Our target is Plant SNARE 13-like, from the flowering plants (Mesangiospermae), possibly just one domain of it: MASELQMSPQLEQIDGEIHDNFRALANGFQKLDKIKDPNRQSKQLEELTGKMRECKRLIKEFDRELKDEESGNSPEINKQLNERKQSLIKELNSYVALRKTYMSSLGNKRVELFDMGPGGSDPAAEDNVQMASCEI

Our starting binder is a nanobody of 120 residues: QVQLQESGGGLVQPGGSLRLSCAASGSDFPLYQMGWYRQAPGKQREQVATIMGLTVTDYADSVKGRFTISRDNAKNTVYLQMNSLKPEDTAVYYCNARRLLGGRGSVDSWGQGTQVTVSS

In silico complex, binder last:
Amino acid sequence: MASELQMSPQLEQIDGEIHDNFRALANGFQKLDKIKDPNRQSKQLEELTGKMRECKRLIKEFDRELKDEESGNSPEINKQLNERKQSLIKELNSYVALRKTYMSSLGNKRVELFDMGPGGSDPAAEDNVQMASCEI
Amino acid sequence: QVQLQESGGGLVQPGGSLRLSCAASGSDFPLYQMGWYRQAPGKQREQVATIMGLTVTDYADSVKGRFTISRDNAKNTVYLQMNSLKPEDTAVYYCNARRLLGGRGSVDSWGQGTQVTVSS
């Protein structure tokens, strides 16, 4: 379809920031694949976690702006913007899932504590994963 | 493990278009970096395009602006739309699926390839 969705300047800026973060995440995971030292892997994963948190905040900002503009848009435009939001959430969730895989591969290291799911030893690790997955 | 099956190759005149498809079997398709590679006779296999997630794409310089990679995670399929084809694009095109394993290296899966021939 058209590669262009009609968006306000505010939505365009937020969307662009999200895509910049997606490229950083993609590049960072590709870089992580080449790192063999567990300490450097952990540092890279921590940086990627920060990017995921930023993406989540930006998607919330996108949703807030979308809702502020809703009454001024046609129903078709609002539907397309909501589909865009869902696409952004799906892409973030794919990186969250990939991070979970990498944290499991790190085994019993300290950074692994940030990746443990329910029943893990660090509640802060749950915040990183679940917060990224909770929004629709 | 993922199994890959390419389709859509064929003979086309210069300036023409083709759309390659690669159907993947197996679970976890959204977690794979998908890609298209090509190999002409007597040459090494080269990257043509890759896609990570839904939107992060990279292209070889020789195909930028003419080729587009995309994927449909609901159909477990990746596509390569090839426009403005040139004789230099003649090659066997291979689908690649790479699952990144964090510090243990990646696992690549390859299709059998599909022939694309561009000649008058």

The site is helical, taking in target residues from H19 to D33 and from S87 to S105. Numbering runs sequentially along each chain, with no antibody scheme. Every structure and outcome you will meet comes from computer prediction, not experiment.

At the outset, the binder's CDR1 rests L31 against target A97 and L98. In CDR2, M52 lies on target A26, F29 and Q30, and V56 on F22, R23 and A26. Binder L54 and T55 hydrogen-bond to target E91, while the T57 backbone and the D58 carboxylate hold target R23. From CDR3, L100 leans on target D33. This design is our first baseline, and each candidate is built on and compared with the best so far.

We begin with T55S in CDR2 and R104G in CDR3, which together are expected to enhance affinity. Serine gives up threonine's methyl group and its packing on target E91, but keeps the backbone and side-chain hydrogen bonds. Binder R104 has no lasting contact, whereas the glycine forms a backbone-to-backbone bond with target D33. Binder Q33 also gains a bond to target Q30. We cannot divide the credit, and both changes enter the baseline.

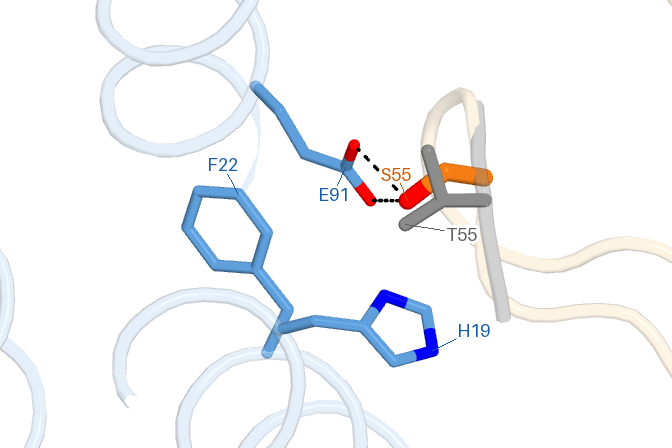
T55S beside target H19, F22 and E91, with the old side chain in gray, the new one in orange and target residues in blue. Each close-up shows one of several predicted models, with close polar atoms joined by dashes; the text goes by what most predictions agree on, which may be fewer bonds.

Next come G53V in CDR2 and L101G in CDR3, and this candidate is a far poorer predicted binder. In the baseline, G53 grazes target E91, S94 and Y95, and the L101 backbone bonds to target D33. Afterwards the model cannot place the binder reliably. A branched valine may crowd the helix, or glycine may loosen CDR3, and this pair cannot tell us which.

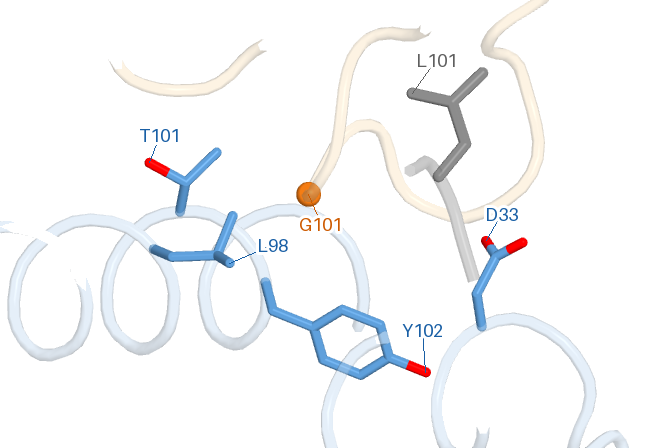
L101G laid onto the baseline pose, with target D33, L98, T101 and Y102.

G103N, alone in CDR3, is predicted to diminish binding sharply. The glycine shares a backbone-to-backbone hydrogen bond with target D33, and with asparagine no dependable pose emerges. Perhaps this close approach needs glycine's small size or its unusual backbone freedom.

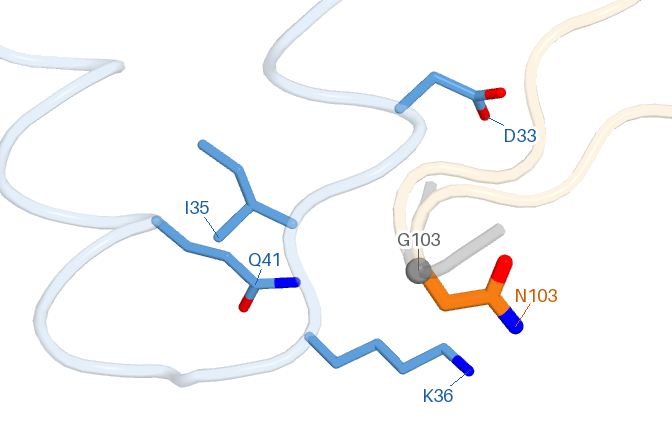
G103N laid onto the baseline pose, with target D33, I35, K36 and Q41.

Pairing S55G in CDR2 with S106K in CDR3 is expected to reduce affinity greatly. Binder S55 bonds to target E91 through backbone and hydroxyl, while S106 only brushes target D33. Glycine removes that hydroxyl, and lysine adds length and charge. Either could be why the model no longer settles on a pose.

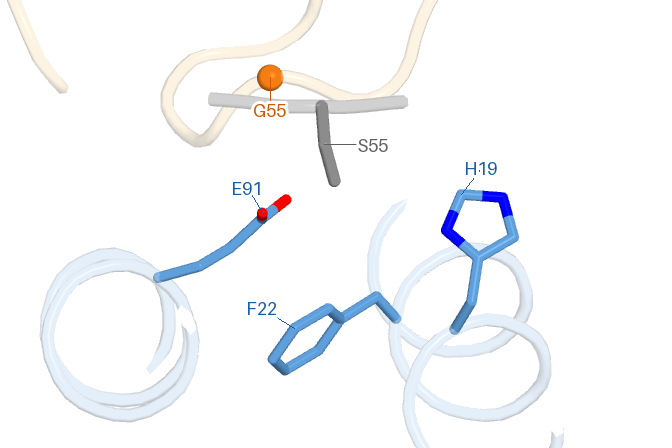
S55G laid onto the baseline pose, with target H19, F22 and E91.

Now take L100P in CDR3, which is predicted to destabilize the complex severely. The leucine lies against target F29, Q30 and D33, and the proline version finds no convincing placement. Proline restricts the backbone and has no amide hydrogen to donate, so it may disturb the shape of the loop.

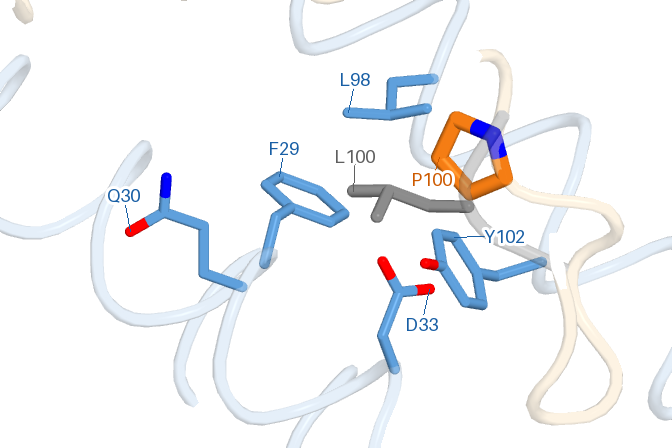
L100P with target F29, Q30, D33, L98 and Y102.

With G53A in CDR2 and S106L in CDR3, we get a much poorer predicted binder, in a different pose. The light touch of G53 on target E91, S94 and Y95 is gone, and alanine makes no stable contact. Position 106 leaves target D33 and bonds through its backbone to target S3, near the start of the chain. Even a methyl group may be too much at 53, though the leucine could also be responsible.

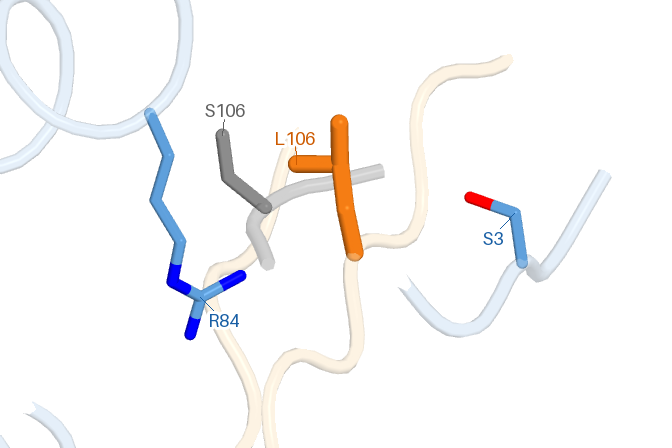
S106L with the old binder laid onto the new pose, showing target S3 and R84.

Changing two CDR3 neighbors, L101A and G102D, is predicted to diminish binding drastically. Both original residues offer backbone hydrogen bonds to target D33, and the candidate has no trustworthy pose. An aspartate so near the target's own aspartate could be repelled, but we have not separated it from the alanine.

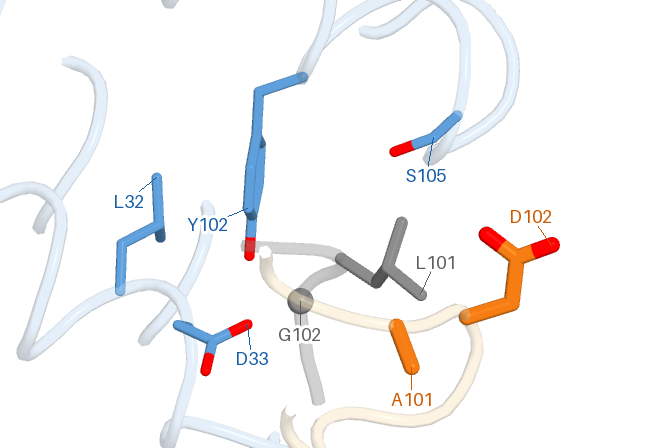
G102D and L101A laid onto the baseline pose, with target L32, D33, Y102 and S105.

Back in CDR2, M52L with L54A is expected to reduce affinity by a wide margin. Methionine covers target A26 and F29, while leucine reaches only A26. At 54, alanine still touches target E91 but loses the packing on K90 and the backbone bond to E91. The combined loss of contact plausibly explains the result.

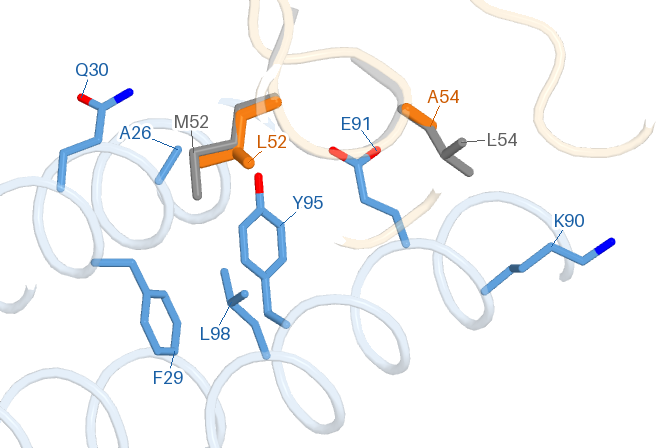
M52L and L54A with target A26, F29, Q30, K90, E91, Y95 and L98.

In the binder's CDR1, Q33D is predicted to destabilize the complex heavily. The glutamine hydrogen-bonds to target Q30, and with aspartate the placement becomes uncertain. Aspartate is shorter, cannot normally donate a side-chain hydrogen bond, and brings negative charge toward a helix that carries an aspartate of its own. Any of these could contribute.

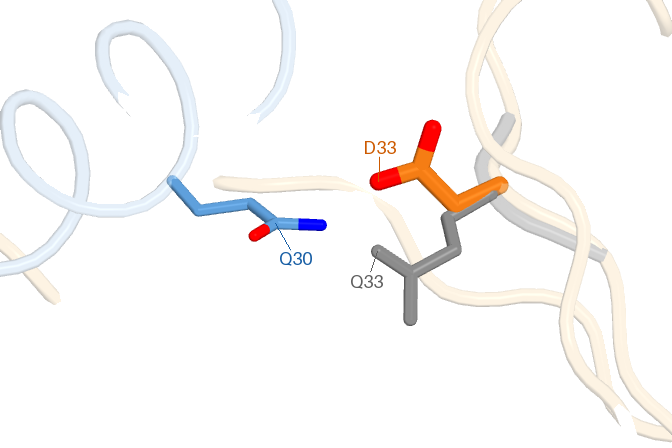
Binder change Q33D laid onto the baseline pose, with target Q30.

L101G returns by itself, and predicted affinity is essentially unchanged. Its backbone bond moves from target D33 to Y102. Meanwhile, binder Q33 loses its bond to target Q30, L54 its packing on E91, and L100 its packing on F29. The baseline stays, but the leucine at 101 appears dispensable, which points to G53V as the likelier trouble in the earlier pair.

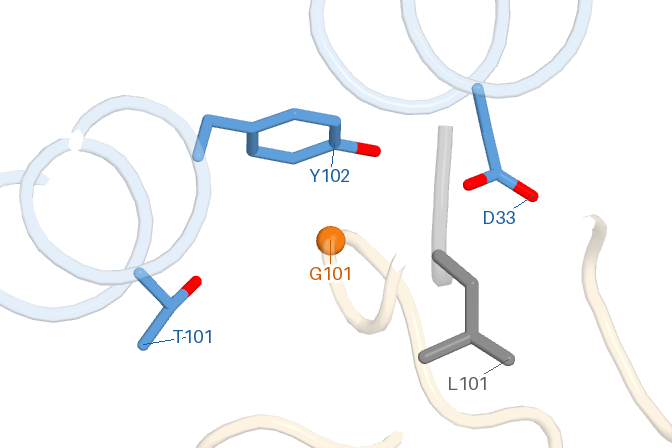
L101G with target D33, T101 and Y102.

Combine L101G with Q33R in CDR1, and the candidate is predicted to boost binding. Arginine, a long, positively charged hydrogen-bond donor, keeps the bond to target Q30. The backbone at 101, previously bonded only to target D33, now reaches T101 and Y102 too. Binder L100 loses target F29, and G104 loses its bond to D33. Since L101G alone is neutral, the arginine seems to matter, by itself or in concert with the glycine. Both changes are carried forward.

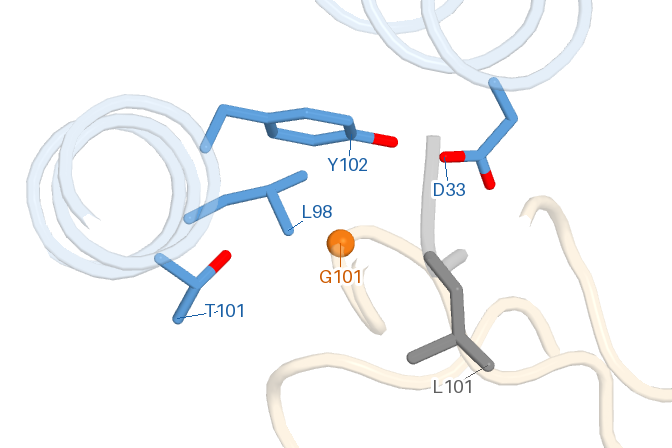
L101G with target D33, L98, T101 and Y102.

On this new baseline, R99L with L100P in CDR3 gives a poorer predicted binder. Position 99 trades a faint contact with target D33 for an equally faint one with L98. Where L100 rests on target D33, proline only skims F29, Q30, D33 and L98. Binder M52 gains packing on target Y95, evidently without compensating. Proline's rigidity is again a suspect, as is the loss of arginine's charge near an acidic residue.

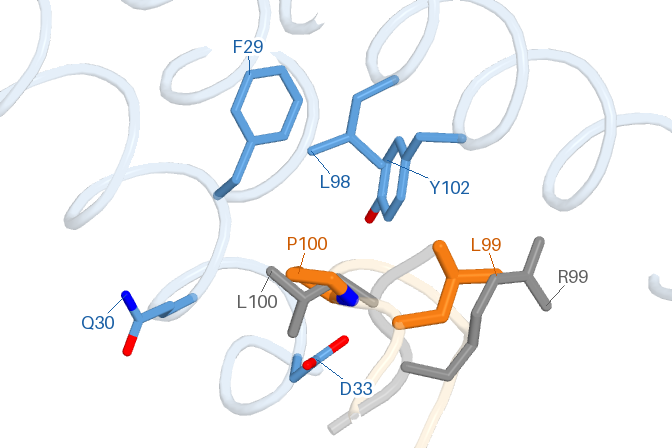
L100P and R99L with target F29, Q30, D33, L98 and Y102.

M52L in CDR2 together with G101R in CDR3 is expected to reduce affinity substantially. Position 52 keeps target A26 and exchanges Q30 for Y95. At 101, arginine retains the backbone bond to target D33 but drops those to T101 and Y102. A large side chain may keep the loop away from that helix, and leucine may fit less well than flexible methionine, but neither is tested alone.

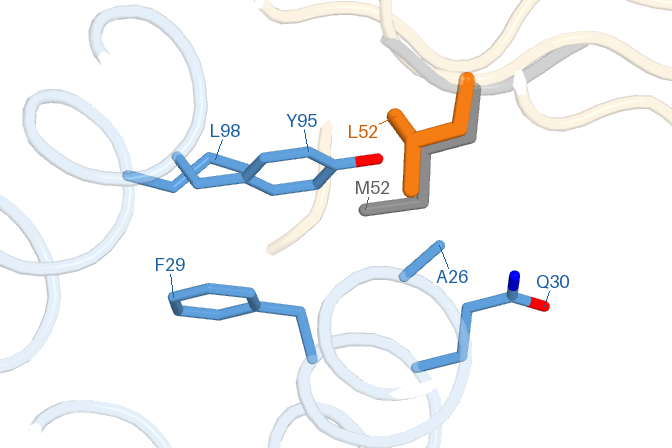
M52L with target A26, F29, Q30, Y95 and L98.

The single change L100G in CDR3 is predicted to stabilize the complex. Leucine's packing on target D33 gives way to a backbone hydrogen bond with target Y102. Binder R33 swaps its bond to Q30 for one to the backbone of target A26, and now lies along Q30. Binder L31 gains target S94, while M52 loses Q30. Removing the side chain seems to let the interface resettle, which suggests that proline's problem is its backbone more than the missing leucine. This becomes the baseline.

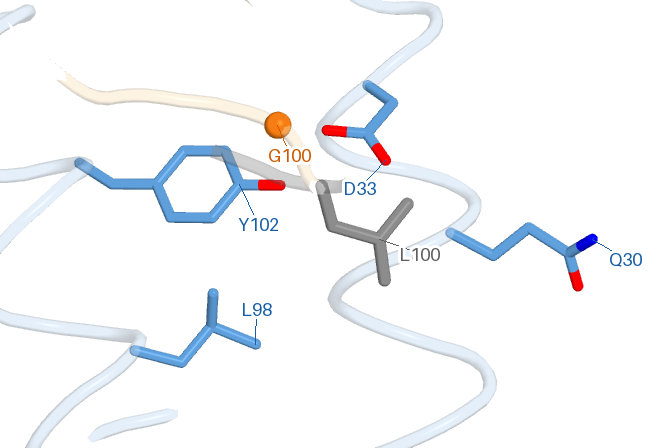
L100G with target Q30, D33, L98 and Y102.

With L54A and S55N in CDR2, the candidate is a far poorer predicted binder. Alanine keeps the backbone bond to target E91 but loses leucine's packing there. Asparagine gives up serine's hydrogen bonding to E91 and merely grazes target H19. Both changes erode the hold on the same glutamate, a likely reason for the decline.

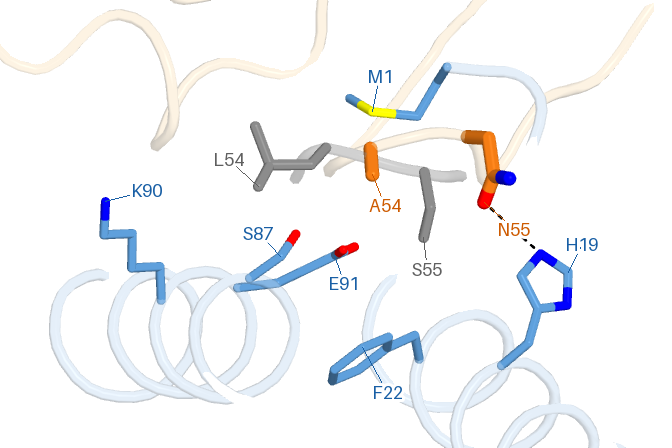
S55N and L54A with target M1, H19, F22, S87, K90 and E91.

The best design overall, then, carries Q33R, T55S, L100G, L101G and R104G. It is a far better predicted binder than the start, and its interface is modelled with confidence.

Here is its sequence: QVQLQESGGGLVQPGGSLRLSCAASGSDFPLYRMGWYRQAPGKQREQVATIMGLSVTDYADSVKGRFTISRDNAKNTVYLQMNSLKPEDTAVYYCNARRGGGGGGSVDSWGQGTQVTVSS

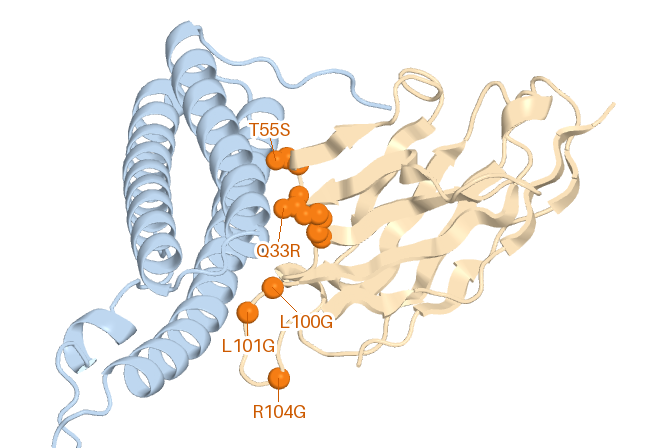
The whole final complex, with the target in pale blue, the binder in pale orange and side chains that differ from the start as orange spheres.

So what does this target want? The predictions favor a CDR2 that holds target E91, with leucine at 54 and a small hydroxyl side chain at 55. They favor keeping M52 against target A26 and Y95, and glycine at 53. Binder V56, T57 and D58 cover the patch around target R23, and L31 lies on target S94, A97 and L98, although none of these four is varied here. At binder position 33, they favor a long hydrogen-bond donor, with arginine reaching target A26 and Q30.

In CDR3, the predictions favor R99 against target L98, followed by a run of glycines that offers backbone hydrogen bonds to the target, notably from G100 to Y102. They argue against aspartate at 33, proline at 100 and asparagine at 103. More tentatively, since these changes come only in pairs, they disfavor a side chain at 53, leucine at 52, alanine at 54, loss of the hydroxyl at 55, arginine at 101, an acid at 102 and bulk at 106.